A methionine at the very beginning of the target chain marked one edge of the binding site, its backbone paired with the CDR3 loop of a nanobody. The target was the toxin component of a toxin-antitoxin system from Actinomycetes. All structures and binding outcomes described here were computed predictions, and none was measured in an experiment.

Target sequence: MQIYVLPRVHERHPDLSDEDVLTAFASVMTDARRDNDTWICIGLDGRGRNVEMVYRQLGDRVLIYHAMTPPTKKIKHEIERIRRNA

Starting nanobody: DVQLVESGGGLVQAGGSLRLSCAASGFTVGDARMYWGRQAPGKGREWVSDIRADSGRTYYASSVKGRFTISRDNAKNTLYLQMNNLKPEDTALYYCVKGEVRGYVVSKVWGQGTQVTVSS

Here is the predicted structure of the unmutated complex.
């Protein structure tokens, strides 16, 4: 699966490298579909940090346009809410 | 040909223990990031525990911390999950996963899973 990490991720969160984000994305077991092709998830990077991510599934490609650590309470509650109503 | 085969599941009473195994082939377990996930009936998948290739560091979901222990045996090429003090909410299909990052490519290989059922 080819992963694209948008430059805005690093511009907004310079403490997250592409490697940190890709490593966290490889650990995601729980995600939630926010709408259409937009997904939210939390993964674990190489330094043991929990990383929240927002991405779009585009065929065989994934576009990650948001990532930050630590995860916000908003994202955690949103994942729980979507999973509860699924 | 990467393959993961889980075993060790079964029916157990609350408070009991089980040890899950994941026999790996096509790669060396110690060189890979490995983790356990589970899926309860009618629920989404949940990450349970992770072991890192380089450091061997382990991580746990809060719901299982202190009760579950992930480990590996590189000589047997096998990943383990020791589950103690099992609760009915631990009932799920448990599966092991190999995650890999090469450049900008992420790949995951899943096992078929082994069922764990905890009765009250």
């Amino acid at each position: 699966m080819q992963i694209y990490v948008l430059p805005r991720v690093h511009e907004r969160h310079p403490d997250l490298s592409d490697e940190d984000v890709l490593t966290a994305f490889a650990s995601v077991m729980t995600d939630a579909r926010r709408d259409n092709d937009t997904w939210i998830c939390i993964g674990l990077d190489g330094r043991g940090r929990n990383v929240e991510m927002v991405y779009r599934q585009l065929g065989d490609r994934v576009l990650i346009y948001h990532a930050m650590t630590p995860p916000t309470k908003k994202i955690k509650h949103e994942i729980e809410r979507i999973r509860r109503n699924a | 040909d990467v393959q993961l085969v889980e075993s060790g599941g079964g029916l157990v009473q609350a408070g009991g223990s089980l040890r899950l195994s994941c026999a790996a082939s096509g790669f060396t377990v110690g060189d890979a990031r490995m983790y356990w996930g589970r899926q309860a009936p009618g629920k989404g998948r949940e990450w349970v525990s992770d072991i890192r290739a380089d450091s061997g560091r382990t991580y746990y979901a809060s719901s299982v911390k202190g009760r579950f222990t992930i480990s590996r045996d590189n000589a047997k090429n096998t990943l383990y999950l020791q589950m103690n003090n099992l609760k009915p909410e631990d009932t799920a299909l448990y599966y092991c996963v190999k995650g890999e990052v090469r450049g900008y490519v992420v790949s995951k290989v899943w096992g078929q899973g082994t069922q764990v059922t905890v009765s009250s």

Residues are numbered sequentially along each chain, not by an antibody convention. Target residues are always identified as such, and all others belong to the nanobody. Each mutant was made from the running best, initially the starting nanobody, and compared with it.

## Mutant 1: position 104

Changing Tyr104 to Asn in CDR3 made predicted binding no different. The tyrosine had rested against target Asp18 and Leu22 and hydrogen-bonded to the aspartate. Asparagine gave up these contacts but kept the backbone pairing with target Ile3 and added a side-chain hydrogen bond to that backbone, perhaps in compensation. The mutation was not kept.

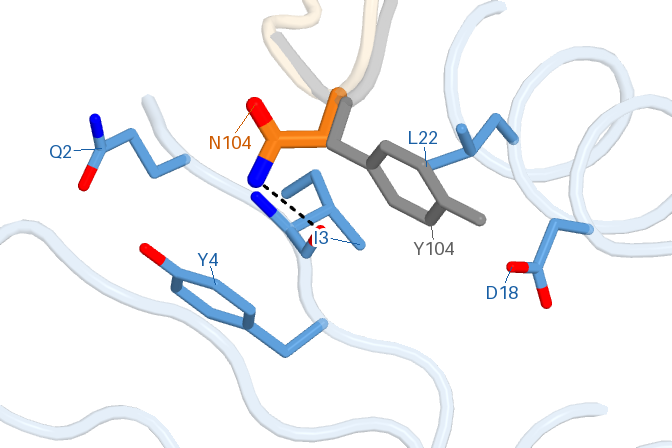
Tyr104 to Asn near target Ile3, Asp18 and Leu22, with the old side chain gray, the new one orange and target residues blue. Throughout, dashed lines are the polar contacts of just the one model drawn; the text goes by what most predictions agree on, which may be fewer bonds.

## Mutant 2: position 50

The thing to know about Asp50 to Glu in CDR2 is that it greatly strengthened the predicted interaction. Aspartate had only grazed target Ser27 and Leu44, whereas glutamate hydrogen-bonded to the serine, which lies in a loop. The extra methylene probably brought the carboxylate within reach. This mutant became the running best.

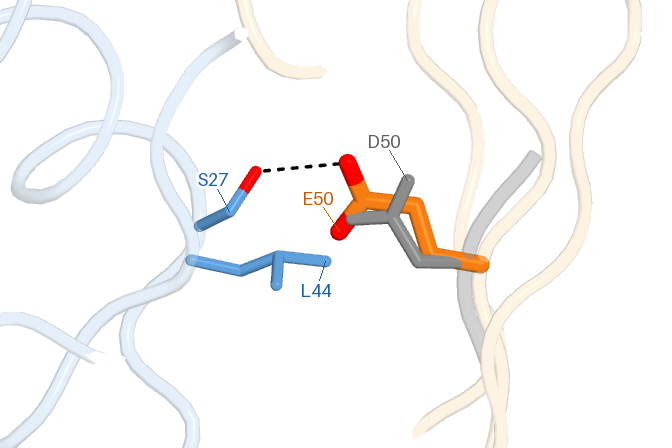
Asp50 to Glu, with target Ser27 and Leu44.

## Mutant 3: position 35

The outcome of Tyr35 to Thr in CDR1 was a large loss in predicted engagement. Tyrosine had made only light contact with target Ala26 and Ser27, and threonine lay against target Met29 instead. Nearby contacts shifted, and Glu50 lost its hydrogen bond, suggesting that the ring had helped position its neighbors. Tyr35 stayed.

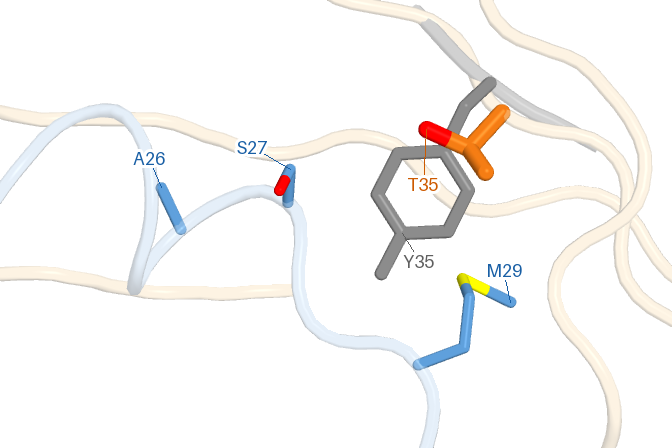
Tyr35 to Thr, with target Ala26, Ser27 and Met29.

## Mutant 4: position 106

Changing Val106 to Leu in CDR3 made predicted binding much weaker. Valine had paired its backbone with target Met1 and nestled against target Ile3, Phe25 and Ala26. With leucine, the nanobody could not be placed reliably. Both side chains are hydrophobic, so the patch probably discriminated by shape. Val106 stayed.

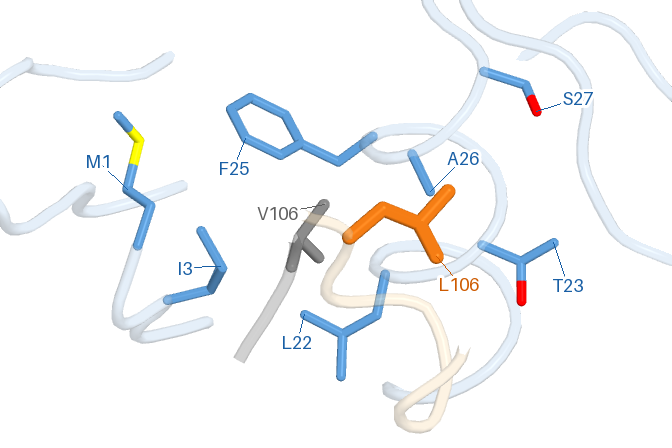
Val106 to Leu, laid onto the earlier design's pose, with target Met1, Ile3, Phe25 and Ala26.

## Mutant 5: position 99

The main point about Gly99 to Ala in CDR3 is that it strengthened the modelled interaction. Glycine had scarcely reached target Ala26, while the new methyl group sat against that helix residue. It probably filled a small gap and may also have stiffened the loop. Ala99 joined Glu50 in the running best.

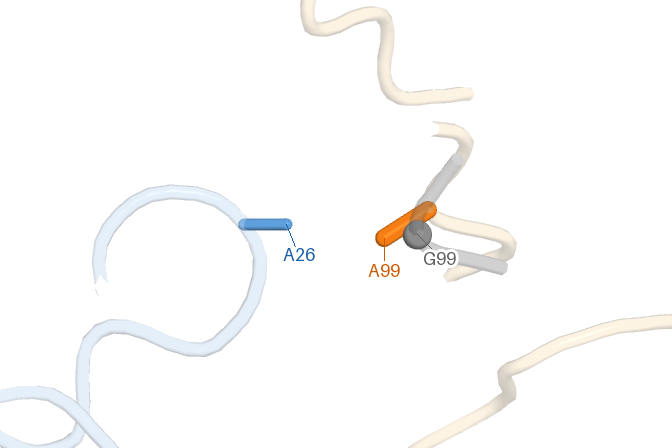
Gly99 to Ala, with target Ala26.

## Mutant 6: position 104

The outcome of Tyr104 to Asn on this newer background was no change in predicted engagement. Contacts with target Asp18 and Leu22 disappeared, as did a backbone hydrogen bond to target Gln2. The pairing with target Ile3 again survived, supplemented by the asparagine side chain. Tyr104 was retained.

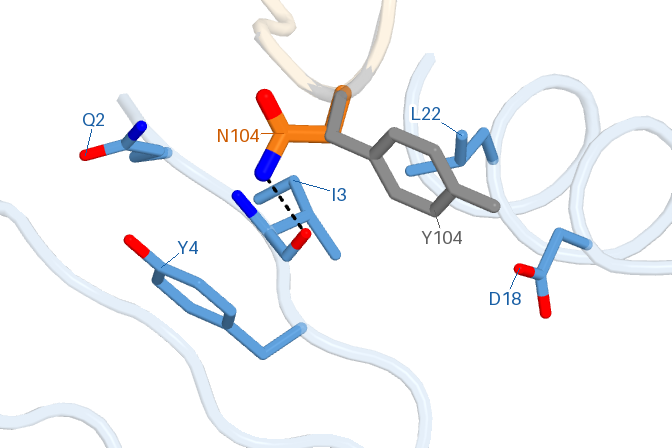
Tyr104 to Asn, with target Gln2, Ile3, Asp18 and Leu22.

## Mutant 7: position 105

Changing Val105 to Gly in CDR3 made predicted binding far weaker. No dependable arrangement of the complex emerged, although valine had merely brushed target Met1 and Gln2. Those contacts did not explain the loss. Valine favors an extended backbone, and flexible glycine may have loosened the segment that paired with the target strand. Val105 stayed.

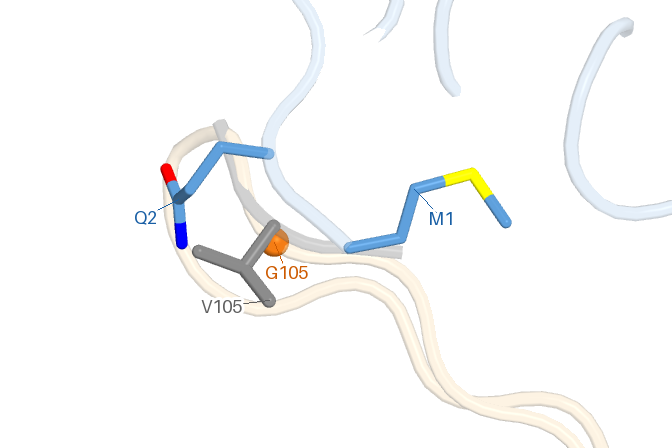
Val105 to Gly, with target Met1 and Gln2.

## Mutant 8: position 50

The thing to know about Glu50 to Ser is that it sharply weakened the predicted interaction. Serine lost the hydrogen bond to target Ser27 and hardly reached target Leu44, while framework contacts around target Met29 rearranged. Like aspartate, it was probably too short to span the gap. Glu50 was retained.

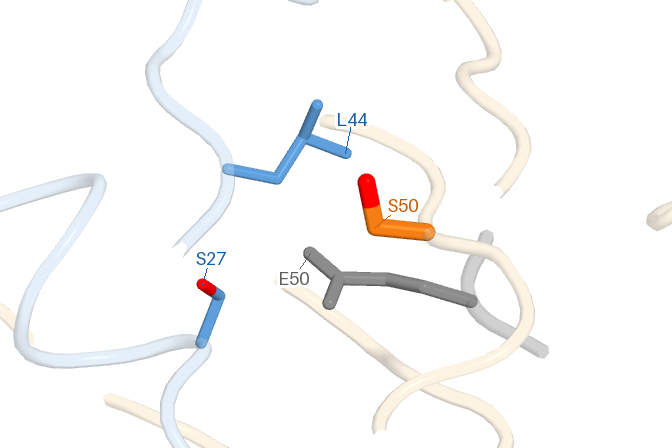
Glu50 to Ser, with target Ser27 and Leu44.

## Mutant 9: positions 33 and 104

The outcome of Arg33 to Trp in CDR1, together with Tyr104 to Asn, was a loss in predicted engagement. Tryptophan covered target Thr23, Ala26 and Ser27 but lacked arginine's hydrogen bond to the threonine backbone. Ala99 and Val101 also lost their packing contacts. Asn104 behaved as it had when neutral alone, so the bulky tryptophan was the likelier cause. Neither mutation was kept.

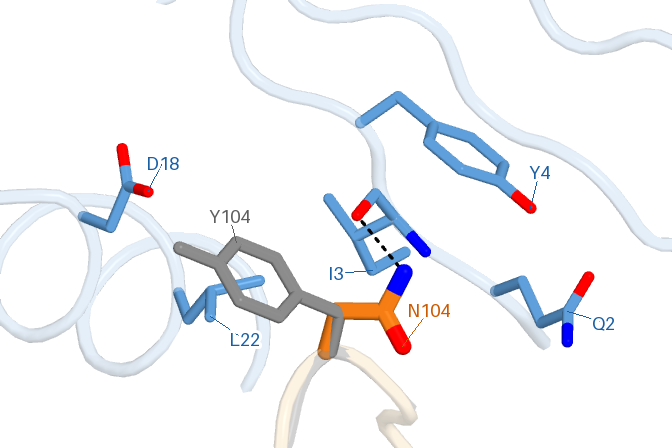
Tyr104 to Asn, with target Ile3, Asp18 and Leu22.

## Mutant 10: positions 33 and 101

Combining Arg33 to Met with Val101 to Ile in CDR3 made predicted binding stronger. Methionine gave up arginine's contacts with target Thr23 and met target Ala26, which Ala99 no longer pressed against. Isoleucine kept valine's contact with target Leu22 and extended to target Thr23 and Ala26. Better nonpolar coverage of the helix was a plausible reason, though neither mutation could be credited alone. Both entered the running best.

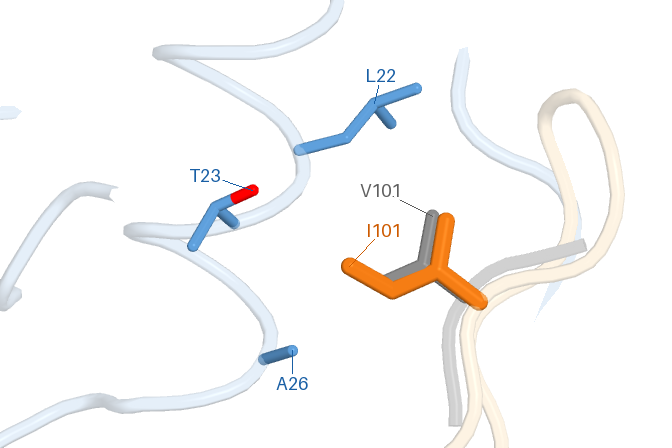
Val101 to Ile, with target Leu22, Thr23 and Ala26.

## Mutant 11: position 104

The main point about Tyr104 to Phe is that it left the modelled interaction essentially alone. Removing the hydroxyl removed the hydrogen bond to target Asp18, but the ring still lay against that residue and target Leu22. The backbone stayed paired with target Ile3 and gained a bond to target Gln2. The hydroxyl appeared dispensable, but the running best was unchanged.

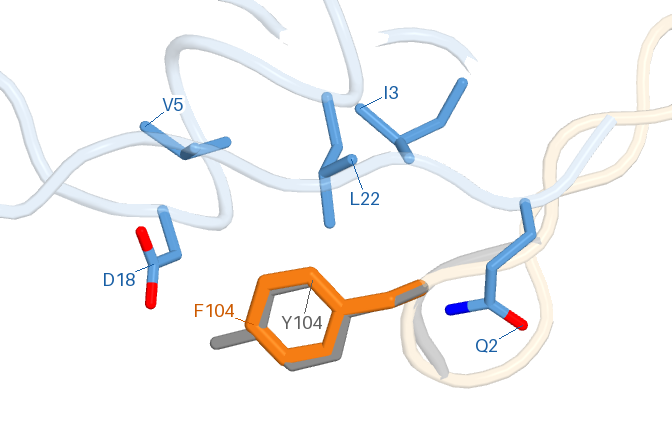
Tyr104 to Phe, with target Gln2, Ile3, Asp18 and Leu22.

## Mutant 12: position 106

The outcome of Val106 to Phe was a loss in predicted engagement. Phenylalanine preserved valine's contacts, but Ile101 parted from target Thr23 and Lys108 from target Ala26. The patch seemed to accommodate the ring at the expense of neighboring contacts. Val106 was retained.

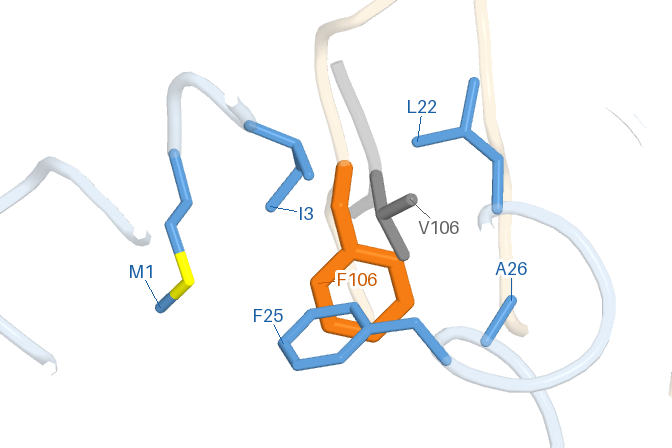
Val106 to Phe, with target Met1, Ile3, Phe25 and Ala26.

## Mutant 13: position 52

Changing Arg52 to Glu in CDR2 made predicted binding weaker. Arginine had lain along target Leu44 and hydrogen-bonded to the backbone of target Leu44 and Asp45. Glutamate only skimmed target Gly46. Its carboxylate cannot donate hydrogen bonds to backbone carbonyls, which probably accounted for the loss. Arg52 stayed.

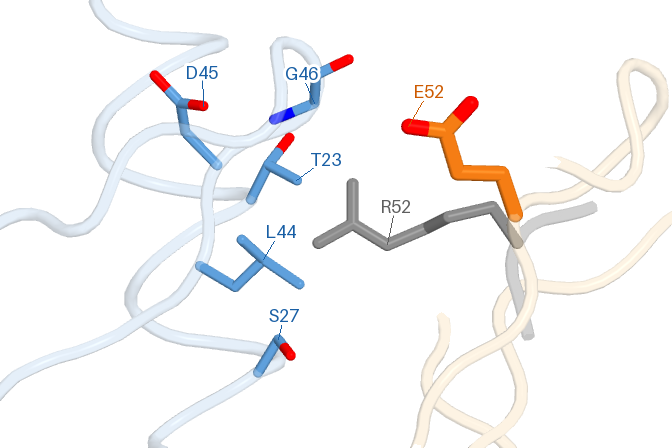
Arg52 to Glu, with target Leu44, Asp45 and Gly46.

## Mutant 14: positions 59 and 106

The thing to know about Tyr59 to Arg in CDR2, paired with Val106 to Phe, is that it greatly weakened the predicted interaction. Arginine kept tyrosine's contacts with target Leu44 and Gly48 and added a hydrogen bond to the glycine backbone. Ile101 and Lys108 lost the same contacts as with Phe106 alone. The larger penalty suggested a cost from Arg59 that its contacts did not explain. Neither mutation was kept.

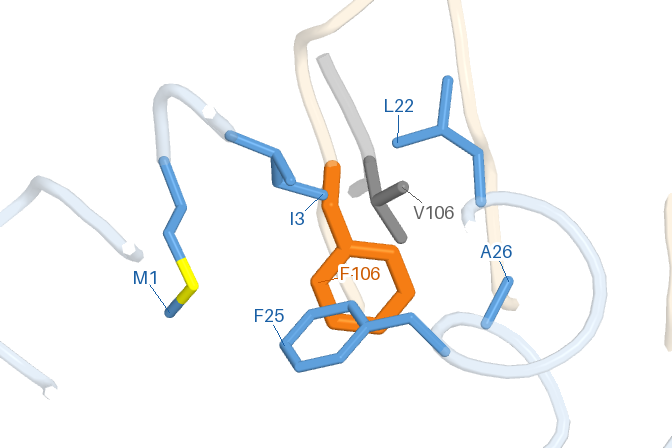
Val106 to Phe, with target Ile3, Leu22, Phe25 and Ala26.

## Mutant 15: positions 59 and 104

The outcome of Tyr59 to Leu with Tyr104 to Arg was a large loss in predicted engagement. Leucine touched target Leu44 but no longer target Gly48, and Arg52 lost its packing against target Leu44. Arg104 exchanged the ring's contacts for a salt bridge with target Asp18. The loss could not be assigned to either mutation, and both were dropped.

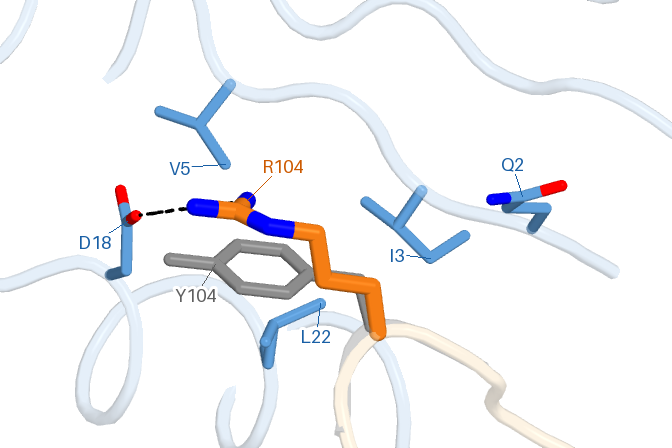
Tyr104 to Arg, with target Ile3, Asp18 and Leu22.

## Mutant 16: position 106

Changing Val106 to Asn made predicted binding much weaker. The complex was too uncertain for its contacts to be interpreted. A polar amide is costly to bury without partners, so it probably suited the nonpolar patch of target Ile3, Phe25 and Ala26 poorly. Val106 stayed.

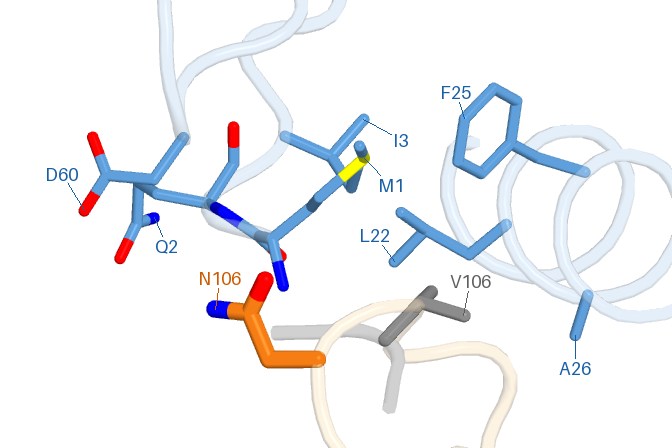
Val106 to Asn, laid onto the earlier design's pose, with target Ile3, Phe25 and Ala26.

## Mutant 17: positions 59 and 105

The main point about Tyr59 to Phe with Val105 to Arg is that the pair left the predicted interaction about the same. Phenylalanine preserved the ring's contacts with target Leu44 and Gly48. Arginine formed a salt bridge with target Asp60, where valine had made little contact with the target. Exposed salt bridges often add little, although opposing effects could also have cancelled. Neither mutation was kept.

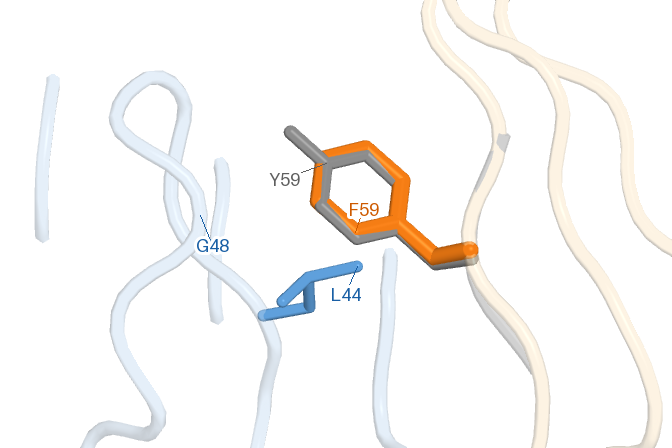
Tyr59 to Phe, with target Leu44 and Gly48.

## Mutant 18: position 101

The outcome of Ile101 to Arg was a loss in predicted engagement. Arginine still touched target Leu22 and gained a salt bridge with target Glu19, but it gave up target Thr23 and Ala26. The charge pair apparently did not repay the lost packing on the helix. Ile101 was retained.

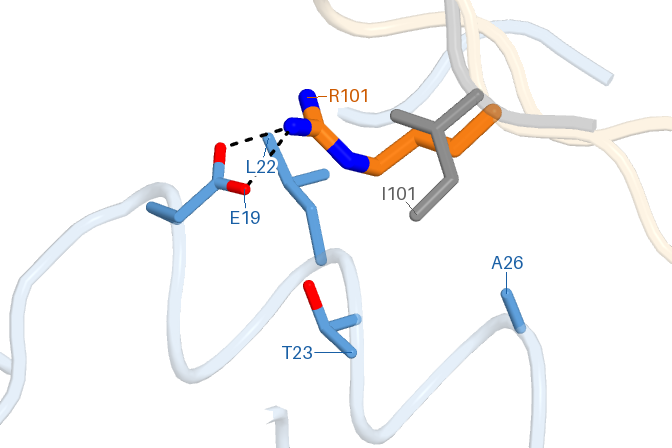
Ile101 to Arg, with target Glu19, Leu22, Thr23 and Ala26.

## Mutant 19: positions 50 and 106

Combining Glu50 to Tyr with Val106 to Gly made predicted binding far weaker. The mutations removed the carboxylate that had reached target Ser27 and the side chain that had occupied the nonpolar patch, and no trustworthy placement resulted. Either might have been responsible, and neither was kept.

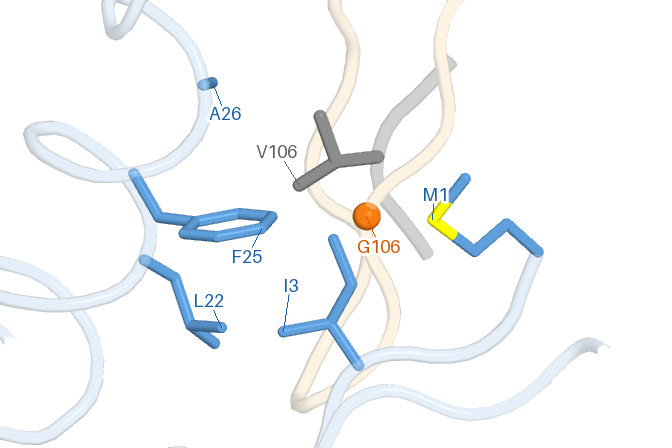
Val106 to Gly, with target Met1, Ile3, Phe25 and Ala26.

## The resulting design

Mutant 10 was the best overall, with predicted binding far stronger than that of the starting nanobody and a confidently modelled interface. It carried Arg33 to Met, Asp50 to Glu, Gly99 to Ala and Val101 to Ile.

Final sequence: DVQLVESGGGLVQAGGSLRLSCAASGFTVGDAMMYWGRQAPGKGREWVSEIRADSGRTYYASSVKGRFTISRDNAKNTLYLQMNNLKPEDTALYYCVKAEIRGYVVSKVWGQGTQVTVSS

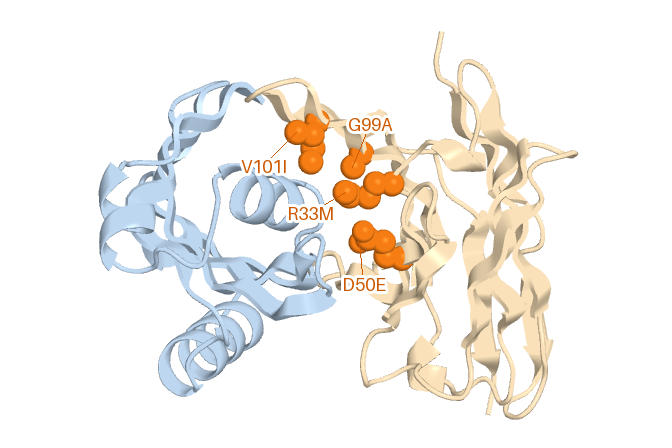
The final complex, with the target pale blue, the nanobody pale orange and side chains that differ from the start as orange spheres.

The predictions favored a CDR3 that paired with the target's first strand through the backbones of positions 104 and 106. Valine was preferred at 106, against target Ile3, Phe25 and Ala26, over leucine, phenylalanine or asparagine. Position 104 accepted tyrosine, phenylalanine or asparagine. Along the target helix, moderately sized nonpolar residues were favored: alanine at 99, and methionine at 33 together with isoleucine at 101.

In CDR2, the predictions favored a glutamate at 50 long enough to reach target Ser27, an arginine at 52 to bond with the backbone of target Leu44 and Asp45, and probably an aromatic ring at 59. They disfavored glycine at 105 and threonine at 35, even though the original residues made little direct contact, and probably tryptophan at 33. They also argued against trading close packing for a salt bridge.